Biochemist: A phenylalanine sits among glutamates on one helix of our target, a MerR family transcriptional regulator from Gammaproteobacteria. What does a surface like that ask of a 64-residue minibinder?

The target sequence is: MSKDLLSLMTGEILEQDVELTLGELCKACQTSAEQVFELIQEGVIEPRGREPSRWRFSGISVRRVRCVQRLEQDLGVNIAGAALALDLLEELELLRSRLRRLND

The starting binder is: SQAETIIAASEFTREFLEQGFPPSEIEAVADRYLEENGVEDEKTKRLFRRVAKFFLRKWLKEMQ

Predicted starting complex, target first:
């Protein structure tokens, strides 16, 4: 079982006891609130809470923001391209996980 | 700060809807709001309008 799949299955990504405010997320990822808002618009991350003053972000959000940042930096893609690449990489890992179970 | 701008735009949009303005008027009402509050920085105004339109669409869907 890969580390990425294990993290997804063990609840590290699904764990709800880690909650960051918008400001805390920005600090953790060394990014701006406008950038976080663009990531929300693109569907890369989804805050809990209806209004920005009450938004909370999980560890899944931190991981996805950092991954998008790396994709933008390394590949020179815009945020939409990074979001698509992230979605495809996560789907690929899911499919690879299914293939490993079939070979067991 | 940008976080304050995002929060302010969401609060503006909630009040916009509560006042019953036609959704098509959001940019004109937002521009008047920004002018009345002395907001002159163009980047701040662009962020404000973008956030306001986002929450307008989001909350209109929830009202259906």
């Amino acid at each position: 079982m890969s580390k990425d799949l294990l993290s997804l299955m063990t609840g590290e990504i699904l764990e709800q006891d880690v909650e960051l405010t918008l400001g805390e997320l920005c600090k953790a990822c060394q990014t701006s609130a406008e950038q976080v808002f663009e990531l929300i618009q693109e569907g890369v991350i989804e805050p809990r809470g209806r209004e920005p003053s009450r938004w909370r972000f999980s560890g899944i959000s931190v991981r996805r923001v950092r991954c998008v940042q790396r994709l933008e930096q390394d590949l020179g893609v815009n945020i939409a391209g990074a979001a698509l690449a992230l979605d495809l990489l996560e789907e690929l890992e899911l499919l690879r996980s299914r293939l490993r179970r079939l070979n067991d | 700060s940008q976080a304050e701008t995002i929060i302010a735009a969401s609060e503006f949009t909630r009040e916009f809807l509560e006042q019953g303005f036609p959704p098509s008027e959001i940019e004109a009402v937002a521009d008047r709001y920004l002018e009345e509050n002395g907001v002159e920085d163009e980047k701040t105004k662009r962020l404000f309008r973008r956030v306001a339109k986002f929450f307008l669409r989001k909350w209109l869907k929830e009202m259906q």

Structural biologist: The structures and the effects on binding are all computational predictions, not experimental measurements. We can compare each variant with the template, meaning the best design so far.

Biochemist: What does A3I/I6V do in the binder's first helix?

Structural biologist: The starting design has no reliable placement on the target, so Ala3 and Ile6 have no assignable partners. The variant ranks worse. It cannot be placed reliably either, so contacts offer no explanation.

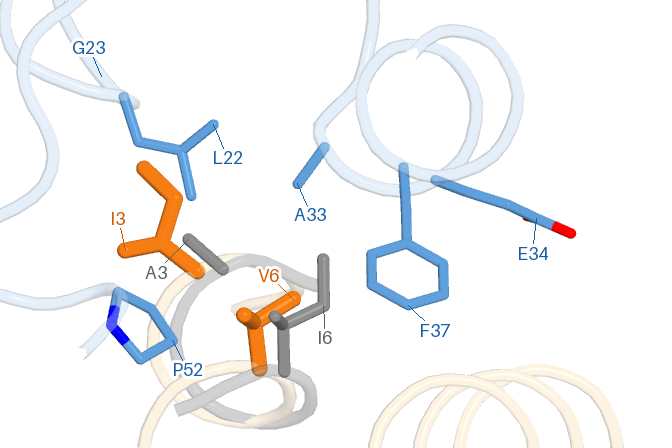
A3I/I6V near target Leu22, Ala33 and Phe37, with old side chains gray, new ones orange and target residues blue. Here and below, any dashes link polar atoms that lie close in one sampled model; the discussion ignores those that don't recur across predictions.

Biochemist: And A3I/L47F, which also alters the third helix?

Structural biologist: Again, the old residues have no defined contacts. This variant ranks far better and becomes the template. Binder Ile3 rests against target Leu22, and binder Phe47 against target Glu34 and Phe37. The larger side chains probably bury more nonpolar surface, though this comparison cannot divide the credit.

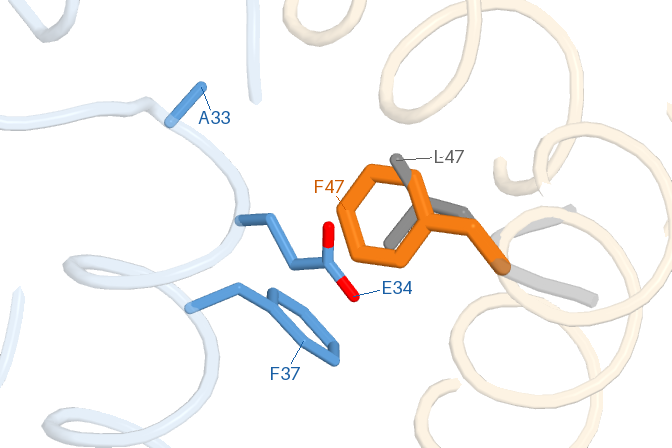
L47F beside target Ala33, Glu34 and Phe37.

Biochemist: How does K43R fare?

Structural biologist: Binder Lys43 only grazes target Glu34. Predicted binding is much weaker with arginine, which finds no lasting partner on the target. Losing so faint a contact doesn't explain so large a drop.

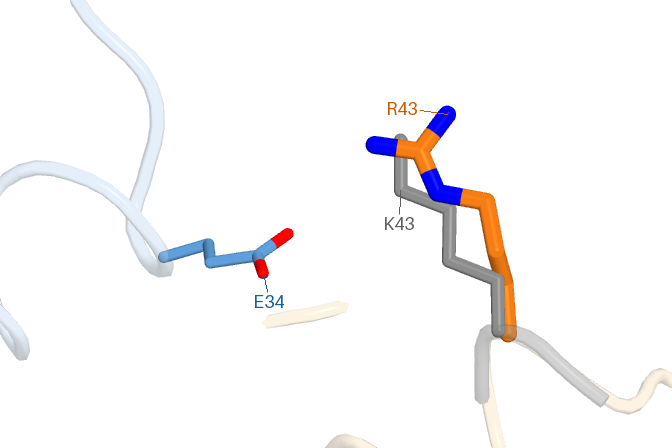
K43R beside target Glu34.

Biochemist: What if F47L puts the leucine back?

Structural biologist: That removes the ring lying against target Glu34 and Phe37, and gives a far poorer predicted binder. Leu47 reaches only Glu34, and binder Ile6 loses Phe37 too. This isolates the value of Phe47, which seems to support packing by both helices.

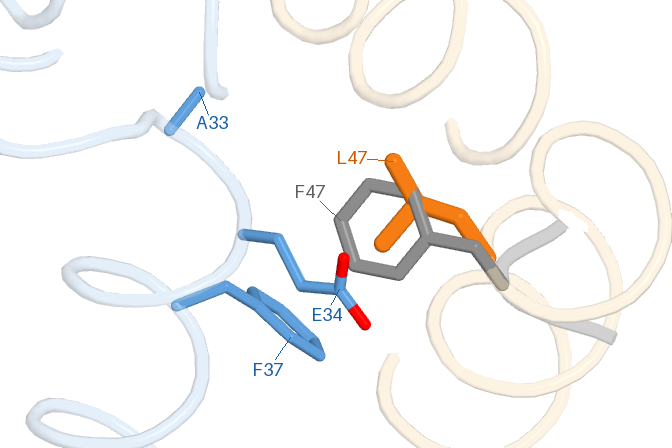
F47L with target Ala33, Glu34 and Phe37.

Biochemist: What about I6A/F47Y?

Structural biologist: Binder Ile6 touches target Ala33, Phe37 and Pro52, while Phe47 meets target Glu34 and Phe37. The pair ranks far worse, with no dependable docking arrangement. Alanine may leave a cavity, or the tyrosine hydroxyl may be costly to bury.

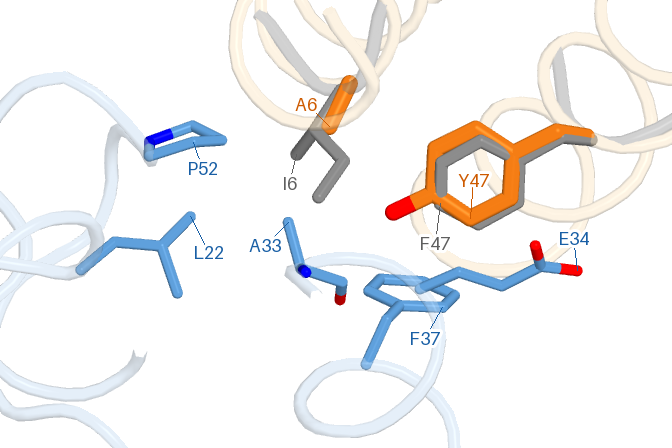
I6A/F47Y laid onto the earlier design's pose, near target Ala33, Glu34, Phe37 and Pro52.

Biochemist: And a different ring, with F47W?

Structural biologist: Relative to phenylalanine against target Glu34 and Phe37, tryptophan ranks worse. It keeps both partners, but binder Ile6 loses target Ala33 and Phe37. The bulkier ring may push the first helix away.

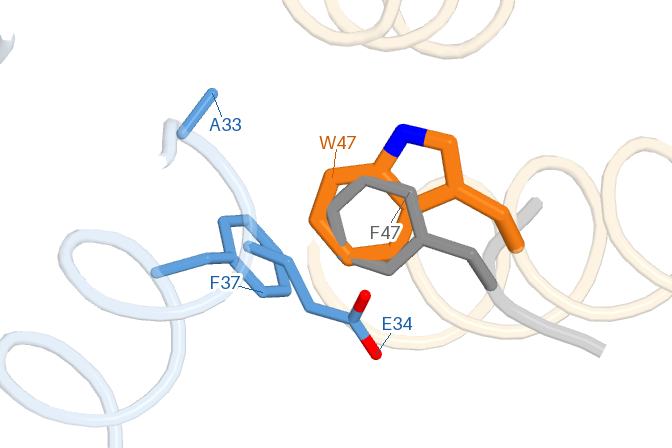
F47W next to target Ala33, Glu34 and Phe37.

Biochemist: What happens with S10D/F47L?

Structural biologist: Binder Ser10 sits against target Pro52, and Phe47 against target Glu34 and Phe37. These replacements are predicted to destabilize the complex greatly. Asp10 still meets Pro52, but binder positions 6 and 47 both lose Phe37. F47L does that alone, so the aspartate's share is unclear.

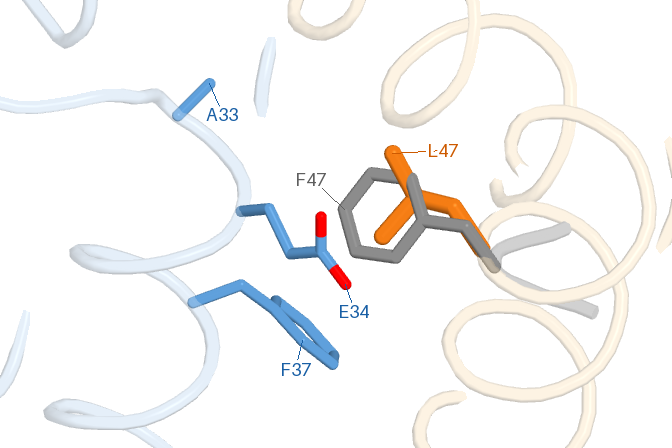
The F47L replacement of this pair, with target Ala33, Glu34 and Phe37.

Biochemist: What about Q2V, near the binder's amino terminus?

Structural biologist: Gln2 hydrogen-bonds to the backbone of target Ala33 and Glu34, and also bonds to and lies against the Glu34 side chain. Predicted binding is far weaker with valine, and the binder's placement becomes uncertain. Valine's side chain cannot form those hydrogen bonds, which likely anchor this end of the helix.

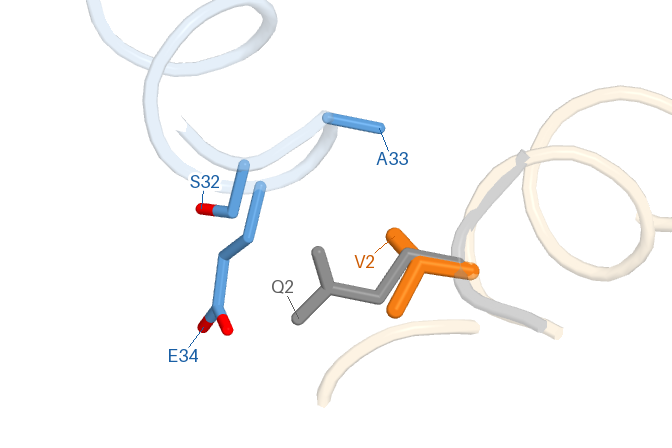
Q2V beside target Ser32, Ala33 and Glu34.

Biochemist: How does I3L/R50Q compare?

Structural biologist: Binder Ile3 contacts target Leu22. The binder's Arg50 forms salt bridges with target Glu34 and Glu38 and a hydrogen bond with Gln41. The ranking is essentially unchanged, so the template stays. Leu3 retains Leu22 and Gln50 retains Gln41. The lost bridges may be worth little overall, unless leucine compensates.

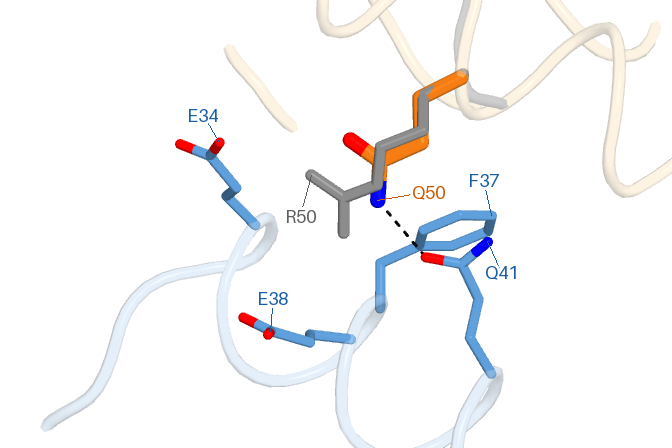
R50Q among target Glu34, Phe37, Glu38 and Gln41.

Biochemist: And I3W/W59E?

Structural biologist: Binder Ile3 leans on target Leu22, and binder Trp59 on the target's own Arg50, in a loop. The result is a much poorer predicted binder with no trustworthy placement. Tryptophan could crowd position 3, while glutamate gives up a broad packing surface at 59. Either might be responsible.

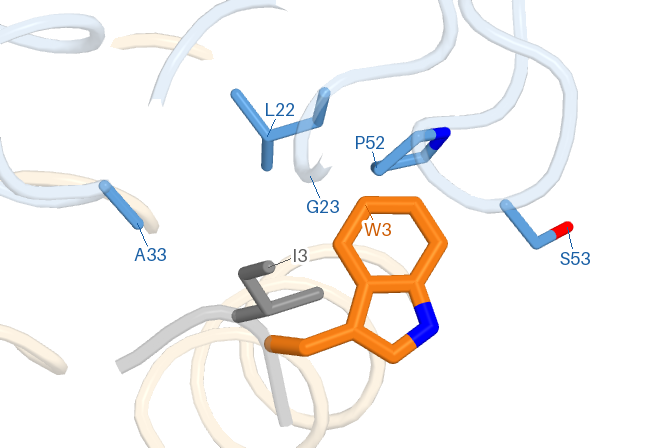
I3W near target Leu22, Gly23, Ala33, Pro52 and Ser53.

Biochemist: What does R50K do?

Structural biologist: The binder's arginine spans target Glu34, Glu38 and Gln41. Lysine is predicted to stabilize the complex, and this variant becomes the template. Lys50 keeps just the salt bridge to Glu38. A simpler charge pair may be easier to accommodate, but the contacts alone don't explain the gain.

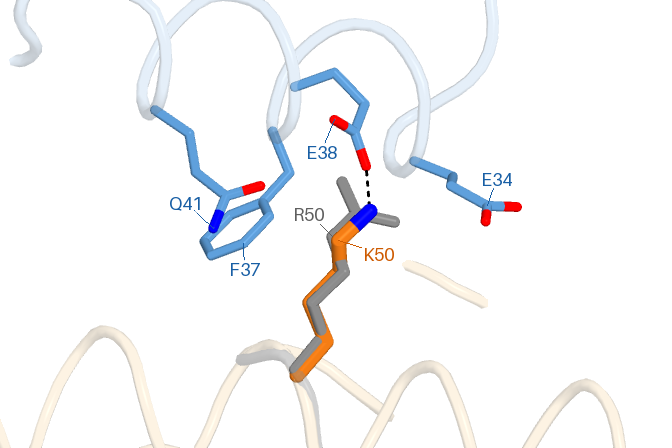
R50K with target Glu34, Phe37, Glu38 and Gln41.

Biochemist: How about I3V/I7L?

Structural biologist: Binder Ile3 and Ile7 rest on target Leu22 and Ser53, respectively. The variant ranks far worse, and its position on the target is unresolved. Both replacements remain hydrophobic, which suggests that length or branching matters at one or both sites.

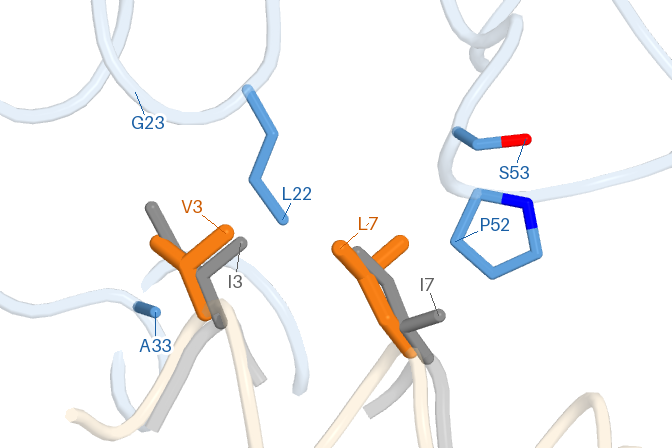
I3V/I7L near target Leu22, Gly23, Ala33, Pro52 and Ser53.

Biochemist: And E11N?

Structural biologist: Binder Glu11 has no persistent contact with the target. Predicted binding is stronger with asparagine, so it joins the template. Asn11 just brushes target Glu51. Removing a negative charge near that glutamate plausibly eases repulsion, which can act without direct contact.

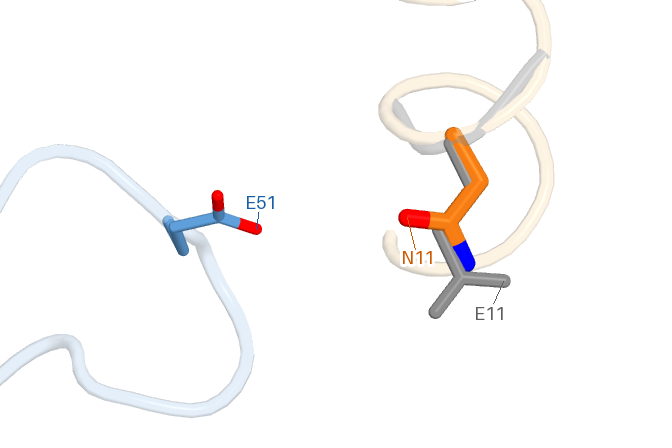
E11N beside target Glu51.

Biochemist: What comes of F55A/E62D?

Structural biologist: Binder Phe55 nestles against target Pro52 and Trp55, and binder Glu62 pairs with target Arg50. Shortening both is predicted to destabilize the complex severely, leaving no clear binding arrangement. Alanine removes the aromatic surface and aspartate may fall short of the arginine, but their effects cannot be separated.

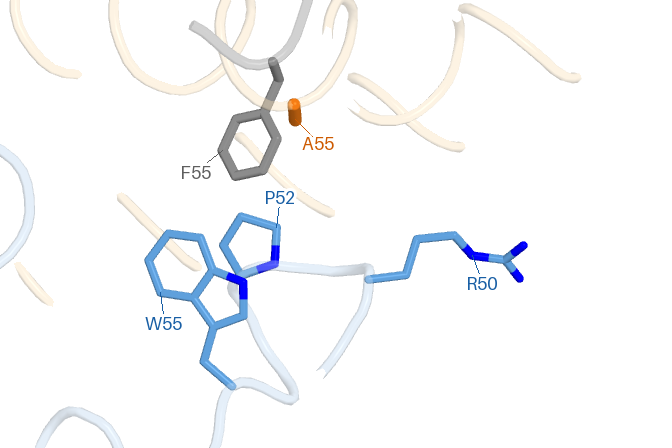
F55A with target Arg50, Pro52 and Trp55.

Biochemist: What about S10E on its own?

Structural biologist: The binder's small serine lies against target Pro52. Glutamate makes a far poorer predicted binder, although that contact survives. It probably brings unwelcome negative charge near target Glu51, as the earlier aspartate may also do.

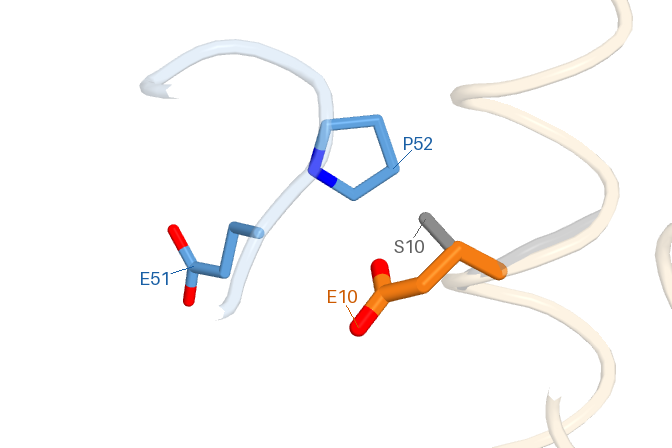
S10E next to target Glu51 and Pro52.

Biochemist: Suppose K50R restores arginine in the present template?

Structural biologist: Binder Lys50 pairs with target Glu38. The variant ranks about level, and lysine stays. Arginine now bridges to target Glu34 and both hydrogen-bonds to and rests on Gln41. Lysine's earlier advantage therefore looks uncertain, or dependent on the rest of the sequence.

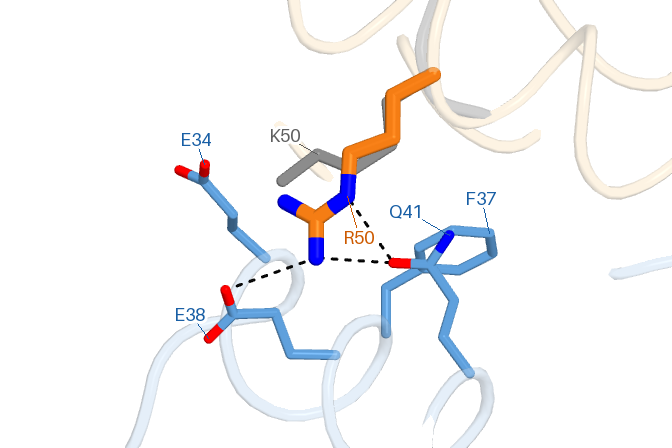
K50R among target Glu34, Phe37, Glu38 and Gln41.

Biochemist: How does R14E/W59F fare?

Structural biologist: Binder Arg14 forms a salt bridge with target Glu51, and binder Trp59 lies against target Arg50. Predicted binding is much weaker. Glu14 pairs with target Arg50 instead, and Phe59 still touches that arginine, but binder Phe54 loses target Gln41. The charge reversal near Glu51, the smaller ring, or both may shift the binder.

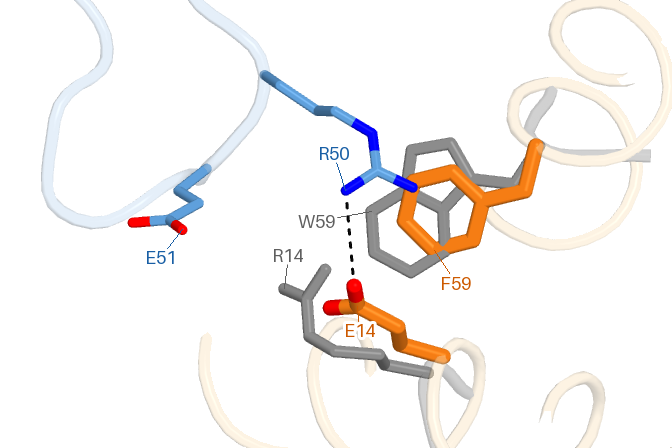
R14E/W59F beside target Arg50 and Glu51.

Biochemist: And K43R in this background?

Structural biologist: Binder Lys43 still makes only glancing contact with target Glu34. This time predicted binding hardly changes, and the template is kept. Arg43 gains a salt bridge to Glu34, perhaps available because binder position 50 no longer engages it. That could explain why the earlier penalty disappears, though the new bridge brings no clear gain.

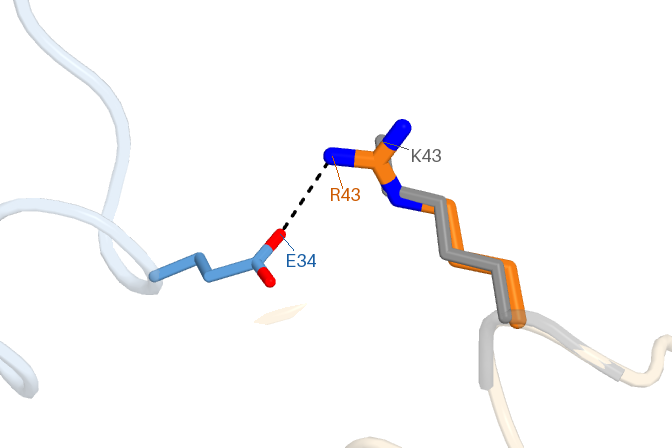
K43R with target Glu34.

Biochemist: Which design is best overall?

Structural biologist: The one carrying A3I/E11N/L47F/R50K. It ranks far better than the start, and its interface is modeled with confidence.

Its sequence is: SQIETIIAASNFTREFLEQGFPPSEIEAVADRYLEENGVEDEKTKRFFRKVAKFFLRKWLKEMQ

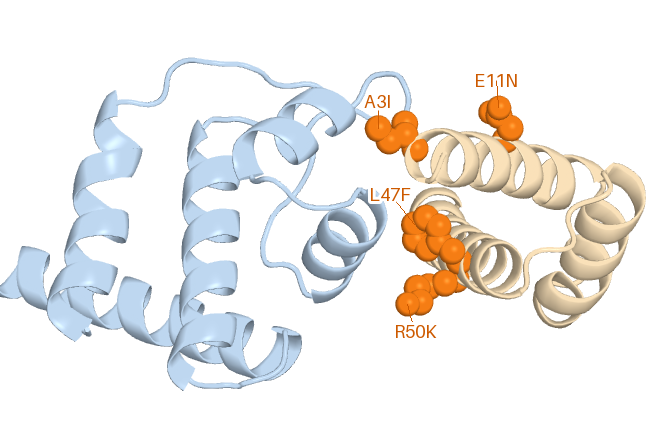
The whole final complex, with the target pale blue, the binder pale orange and side chains that differ from the start as orange spheres.

Biochemist: So what does this target want from a binder?

Structural biologist: The predictions favor a closely fitted nonpolar face built from the first and third helices. Binder Ile6, Phe47, Val51 and Phe54 gather around target Phe37. The clearest preference is at position 47, where phenylalanine outranks both leucine and tryptophan. A medium aliphatic residue at binder position 3, isoleucine or probably leucine, suits target Leu22. Binder Ile7, Phe55 and Trp59 cover the target loop from Arg50 to Trp55, although their importance is inferred only from paired replacements.

Around that face, the models favor binder Gln2 for hydrogen bonds to target Ala33 and Glu34. Near target Glu51, they favor a small, neutral Ser10, a neutral Asn11 and a positive Arg14 on the binder. Binder Glu62 complements target Arg50, and binder Lys50 complements target Glu38, though that lysine appears replaceable.

The predictions argue against acidic side chains near target Glu51, against trimming or overfilling the nonpolar face, and against assuming that an extra salt bridge makes a better design.